Engineering an antibody Fv against an AraC family regulator from Parablautia intestinalis

Target, AraC family transcriptional regulator (possibly one domain of it): MNISSHLNQHISLADISSYVHFTPSYLSRYYKKQTGMNLKDYIMDCKIHRAIQMLKEGVPVSLIAEQLSFCSSSHFIHVFKEKTGQTPNAYISS
Starting binder, an antibody Fv with its VH and VL chains: VH: EVKLLESGGGLVKPGGSLKLSCTASGITASSYMMSWVRQIPEKRLEWVASILLSGSTNYPDSVAGRFTISRDNVRNILYLQMSSLRSEDTALYYCARGASLKYWGQGTLVTVSS VL: DIVMTQAAFSNPVTLGTSASISCRSTKSINPIDGYPYLYWYLQKPGQSPQLLIYQASGRASGVPNRFSSSGSGTDFTLRISRVEAEDVGVYYCAQDSVFPSTFGGGTKLEIK

Proteins of the AraC family typically grip DNA through helix-turn-helix motifs. The patch of the target considered here is mostly helical, with a loop running through G85, Q86 and T87. It is rich in charge: D41, D45 and E82 are acidic, while K81, K83 and H78 can offer positive charge. Between them lie small polar residues such as S74 and T84, and a few greasy ones such as I48 and I77. In the starting model, VH covered the stretch from K81 to Q86 and also reached D45, while VL sat over S74, I77, H78, K81, T87 and N89. Residues are numbered sequentially along each chain. Both the structures and the changes in binding described below are a model's predictions; nobody measured them. Each candidate was compared with the baseline, meaning the best design up to that point.

The first candidate carried L53W in CDR-H2 of VH. Modeling suggested that, upon L53W, the binder gained affinity for the target. L53 had touched K83 and T84, with a backbone-to-backbone hydrogen bond to T84. W53 kept all of that and also reached D45, I48 and H49. Nearby, VH T28 picked up contacts with N38 and D41, while VL D33 let go of I77. The likely reason is size: a broad aromatic ring can cover more of this mixed surface than leucine can. L53W joined the baseline.

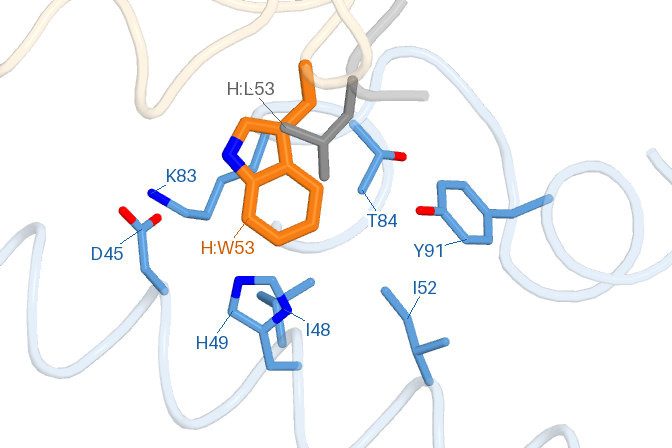
Close-up of VH L53W, with the old side chain in gray, the new one in orange and target residues including D45, I48, H49, K83 and T84 in blue. The close-ups each come from a single predicted structure, whose polar contacts are dashed; a bond that most other predictions lack is treated as absent in the text.

Next came R97Y, in CDR-H3 of VH. With R97Y in the binder, predicted affinity for the target fell. R97 had formed a salt bridge with the target's E82, whereas Y97 made no lasting contact. A99 gained a backbone-to-backbone hydrogen bond with E82, but VL D33 lost one to the backbone of N89. Tyrosine has no positive charge to offer an acid, which probably accounts for the drop. The baseline kept R97.

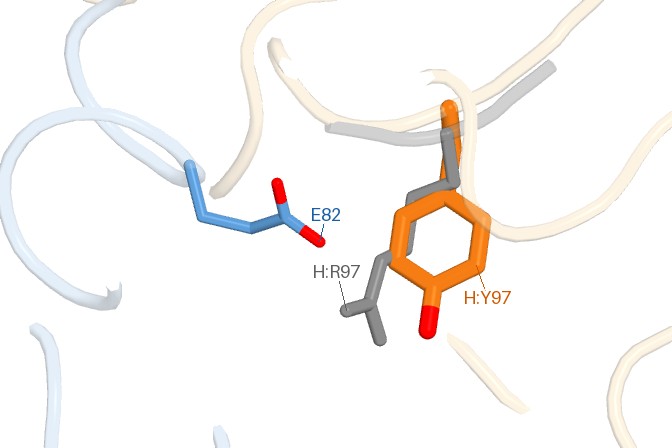
Close-up of VH R97Y beside the target's E82.

The following candidate changed CDR-H1 of VH with M33A. When M33A was applied, binding was expected to persist essentially unchanged. The methionine side chain had rested against G85, and alanine was too short to do so. The backbone hydrogen bonds from position 33 to E82 and K83 survived, and VH L52 moved into contact with G85, though VL D33 lost its hydrogen bond to the N89 side chain. The backbone may matter more than the side chain here. M33 stayed in the baseline.

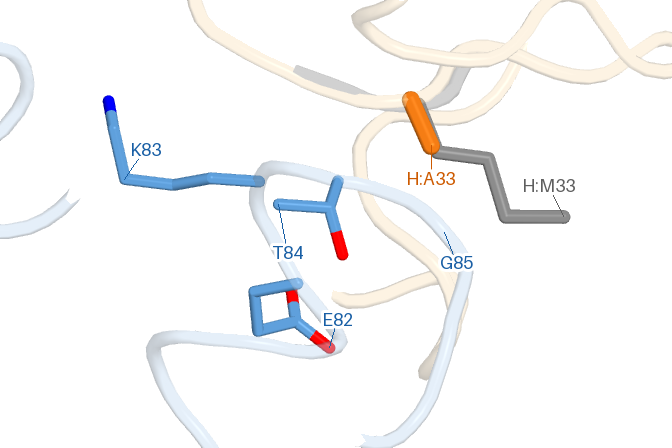
Close-up of VH M33A, with the target's E82, K83, T84 and G85.

Attention then moved to CDR-L1 of VL, with P36I. With P36I applied, binding was predicted to go up. Neither proline nor isoleucine touched the target. Elsewhere, VL Q55 gained hydrogen bonds to S74 and to the backbone of H78, while I32 lost its contact with T87 and D33 its hydrogen bond to the backbone of N89. Such a mixed exchange doesn't clearly explain the gain; an indirect effect on the loop is possible but unproven. P36I was carried forward.

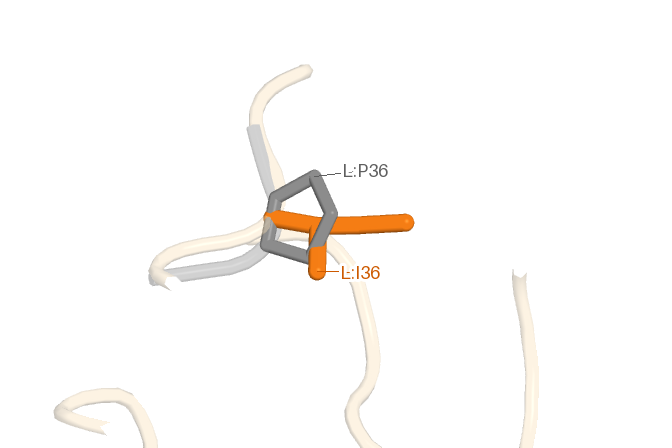
Close-up of VL P36I, where no target residue is close enough to be drawn.

K102S returned to CDR-H3 of VH. Modeling suggested that, upon K102S, the binder gained affinity for the target. K102 had only grazed E82, despite its opposite charge. S102 formed a hydrogen bond with that same acid. A short polar side chain may simply suit this spot better than a long one that never settles into a firm pairing. K102S became part of the baseline.

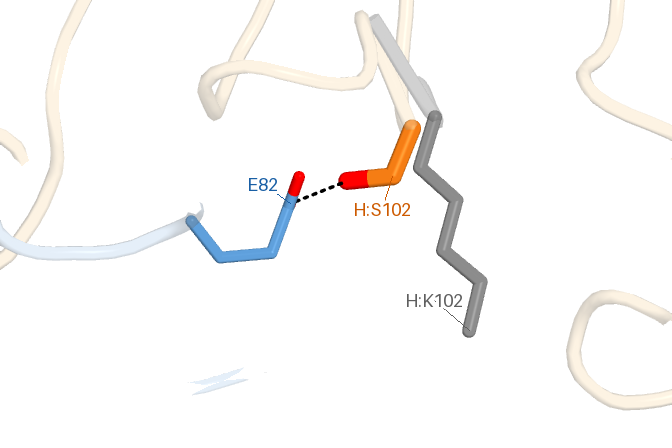
Close-up of VH K102S beside the target's E82.

The next candidate made three edits together: S31N and M33Y in CDR-H1 of VH, and D96W in CDR-L3 of VL. When this trio was put into the binder, predicted affinity for the target fell steeply. In the baseline, S31 touched D41, hydrogen-bonded D45 and used its backbone to bond K83; M33 sat against G85 and bonded E82 and K83 through its backbone; D96 held a salt bridge with K81. The new model was too uncertain for its contacts to be trusted. Tryptophan cannot replace the charge of D96, which may have contributed, but the edits were not separated. None was kept.

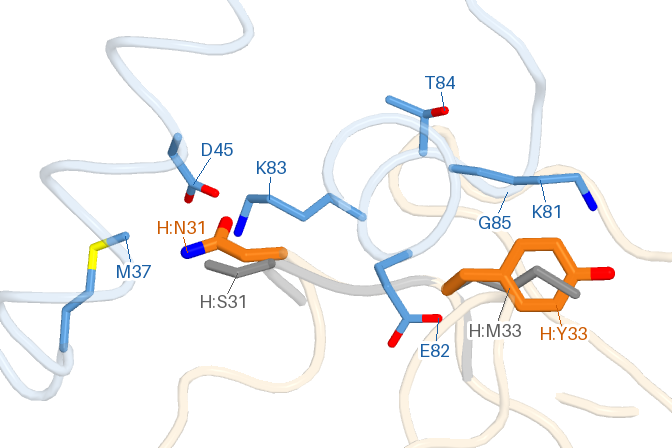
Close-up of VH S31N and M33Y, laid onto the earlier design's pose, with target residues including D45, E82, K83 and G85.

Another triple followed: S102R in CDR-H3 of VH, with D33Y and Y37F in CDR-L1 of VL. When the three were applied, contact with the target was expected to weaken severely. R102 lost the serine's hydrogen bond and only brushed E82, and A99 lost its backbone bond to E82. On VL, Y33 spread over V61, I77, P88 and N89, and F37 added I77 to its contacts with K81 and T87. Extra greasy contact evidently did not compensate in the model, though which edit did the harm is unclear. All three were dropped.

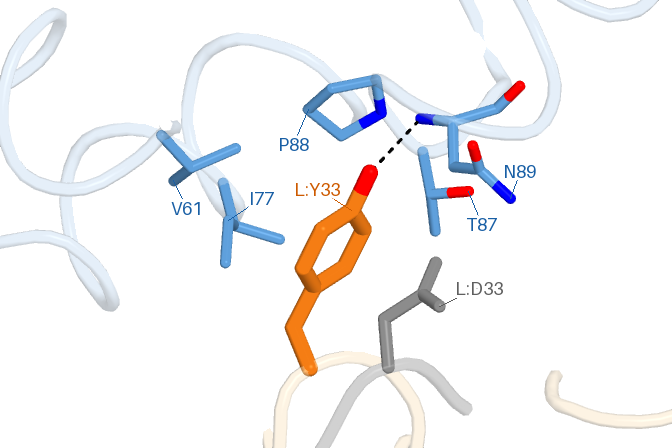
Close-up of VL D33Y, with the target's V61, I77, T87, P88 and N89.

S31D tested CDR-H1 of VH again. With S31D applied, binding was predicted to go down sharply. The serine's hydrogen bond to D45 gave way to an aspartate sitting close to that same acid. The backbone bond to K83 remained, but VH T28 lost its backbone bond to D41, and Y32 lost its contacts there too. Repulsion between like charges is the probable cause. S31 stayed.

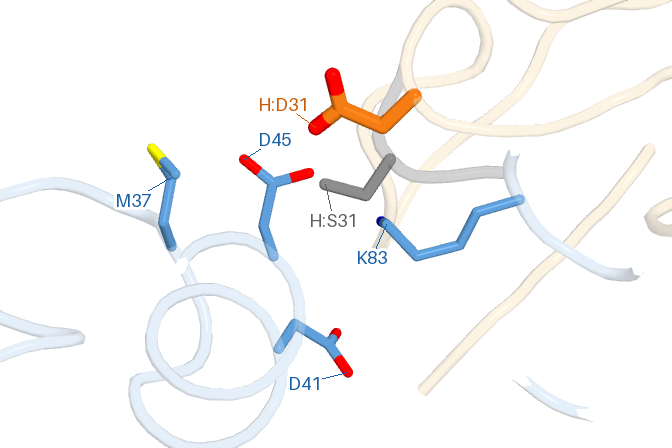
Close-up of VH S31D, with the target's M37, D41, D45 and K83.

Y37W then enlarged an aromatic residue in CDR-L1 of VL. Modeling suggested that, upon Y37W, the binder retained its affinity for the target. W37 kept the contacts with K81 and T87 and added I77. VL D33 gained T87, while Q55 lost its contacts with H78. These gains and losses may have roughly cancelled. The baseline kept Y37.

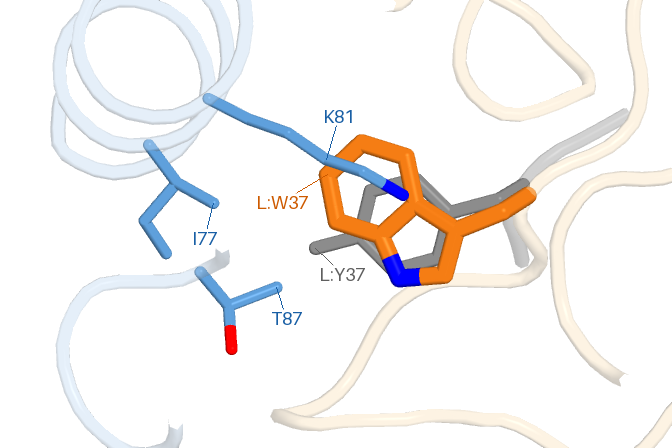
Close-up of VL Y37W, with the target's I77, K81 and T87.

A99Y placed a large ring in CDR-H3 of VH. When A99Y went into the binder, predicted affinity for the target fell heavily. A99 had nestled against K81 and hydrogen-bonded E82 through its backbone. With tyrosine, the model no longer gave a dependable pose, so the new contacts can't be read. Bulk at a tight position is a plausible reason. A99 was retained.

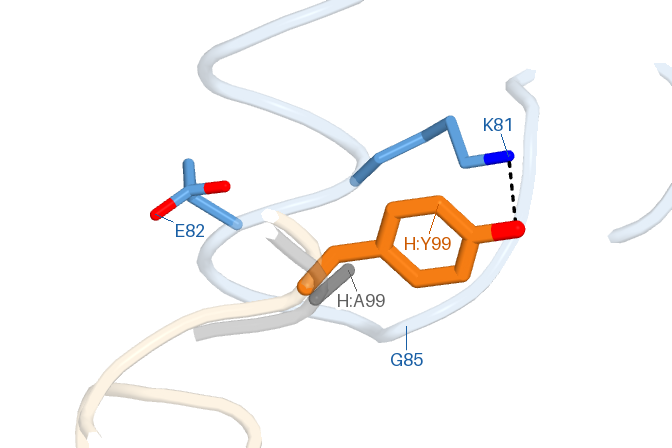
Close-up of VH A99Y, with the target's K81, E82 and G85.

The next candidate combined M33A in CDR-H1 of VH with D33E in CDR-L1 and S101D in CDR-L3 of VL. When they were applied together, contact with the target was expected to strengthen. A33 kept its backbone bonds to E82 and K83, and VH L52 again took up G85. E33 exchanged the aspartate's bond to the N89 side chain for bonds to T87 and the backbones of N89 and A90. Position 101 touched nothing before or after. VH A99 and VL Q55 each lost a hydrogen bond. Glutamate's extra length may have helped, but the trio was never split. All three edits entered the baseline.

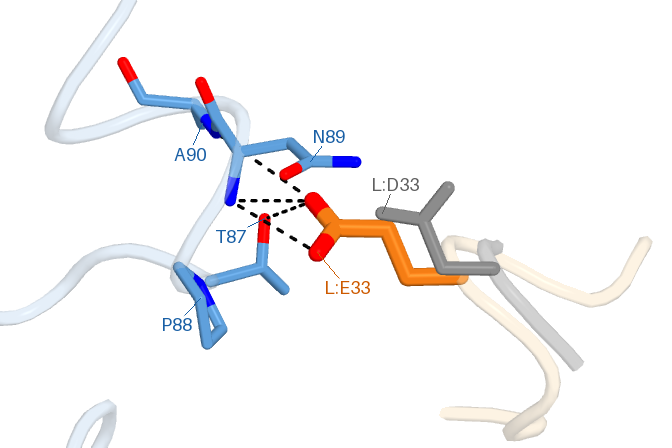
Close-up of VL D33E, with the target's T87, P88, N89 and A90.

Y37F, in CDR-L1 of VL, was now tried alone. With Y37F applied, binding was predicted to stay flat. Phenylalanine kept K81 and T87 and added I77, much as tryptophan had. The tyrosine hydroxyl seems dispensable, so the aromatic ring may be what counts. Y37 remained.

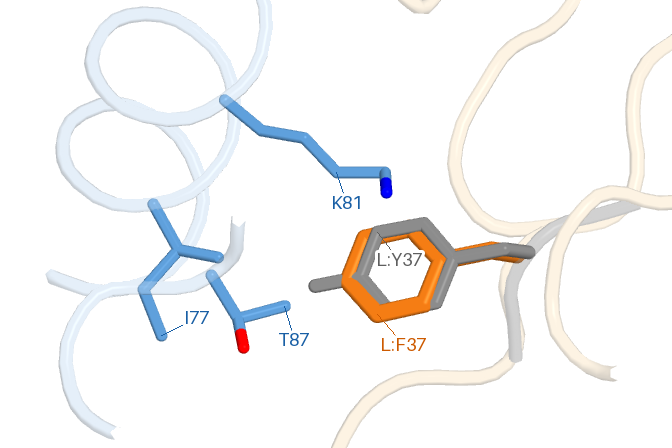
Close-up of VL Y37F, with the target's I77, K81 and T87.

T28L altered the start of CDR-H1 in VH. Modeling suggested that, upon T28L, the binder retained its affinity for the target. T28 had touched M37 and D41 and hydrogen-bonded both D41 and the backbone of N38; L28 kept only M37. Those polar contacts may therefore be worth little in the model. T28 stayed in place.

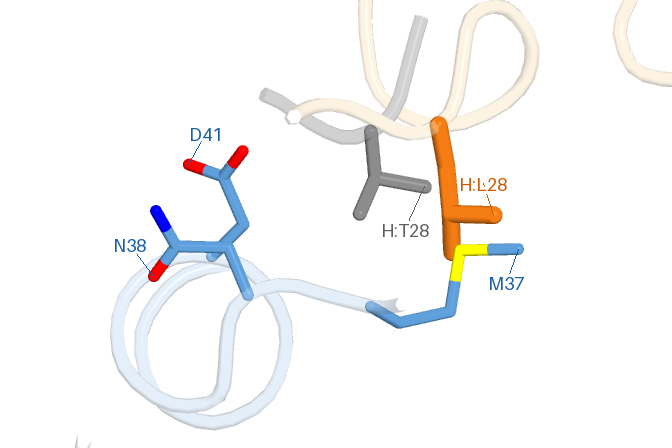
Close-up of VH T28L, with the target's M37, N38 and D41.

L52R put a positive charge into CDR-H2 of VH. With L52R in the binder, predicted affinity for the target held. R52 kept Q86 but gave up G85, while A99 regained its backbone bond to E82. Arginine found no acidic partner, which fits the lack of gain. L52 was kept.

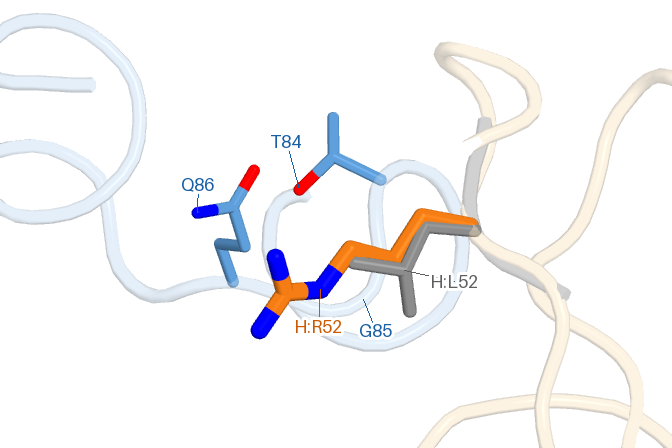
Close-up of VH L52R, with the target's T84, G85 and Q86.

S57T made a small change in CDR-L2 of VL. When S57T was applied, binding was expected to persist unchanged. Neither serine nor threonine touched the target, so a flat result is unsurprising. S57 remained.

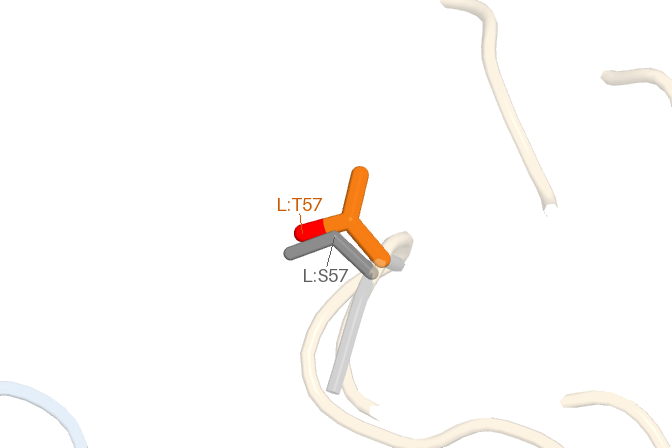
Close-up of VL S57T, where no target residue is close enough to be drawn.

The overall best was therefore the design carrying L53W, K102S and M33A in VH, and P36I, D33E and S101D in VL. It was predicted to bind far better than the starting design.

Final binder: VH: EVKLLESGGGLVKPGGSLKLSCTASGITASSYAMSWVRQIPEKRLEWVASILWSGSTNYPDSVAGRFTISRDNVRNILYLQMSSLRSEDTALYYCARGASLSYWGQGTLVTVSS VL: DIVMTQAAFSNPVTLGTSASISCRSTKSINPIEGYIYLYWYLQKPGQSPQLLIYQASGRASGVPNRFSSSGSGTDFTLRISRVEAEDVGVYYCAQDSVFPDTFGGGTKLEIK

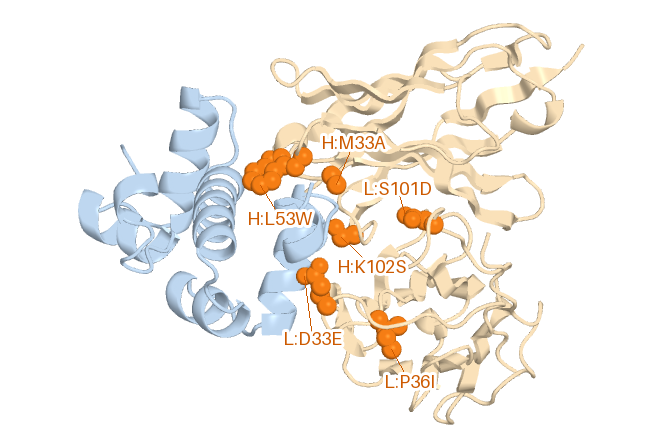
The whole final complex, with the target in pale blue, the binder in pale orange and the side chains that differ from the start as orange spheres.

What does this target seem to want? On VH, the predictions favor a broad aromatic at 53, spanning D45, I48, H49, K83 and T84. Around E82 they favor a small hydrogen-bonding residue at 102 and arginine at 97, although the final model no longer shows the arginine's salt bridge. Position 31 should stay small and uncharged, because an acid there faces D45, and position 99 should stay small. Position 33 works mainly through its backbone, so alanine is enough. Positions 28 and 52 tolerated change.

On VL, an aromatic at 37 suits K81 and T87, and tyrosine, phenylalanine and tryptophan look interchangeable. An acid at 33 appears useful near T87 and N89, with glutamate perhaps better than aspartate, but both changes there came alongside other edits. D96 pairs with K81 and is worth keeping, though its replacement was never tested alone. The predicted benefit of isoleucine at 36 has no clear contact behind it. Above all, the predictions favor avoiding added acid beside D45 and added bulk at VH 99.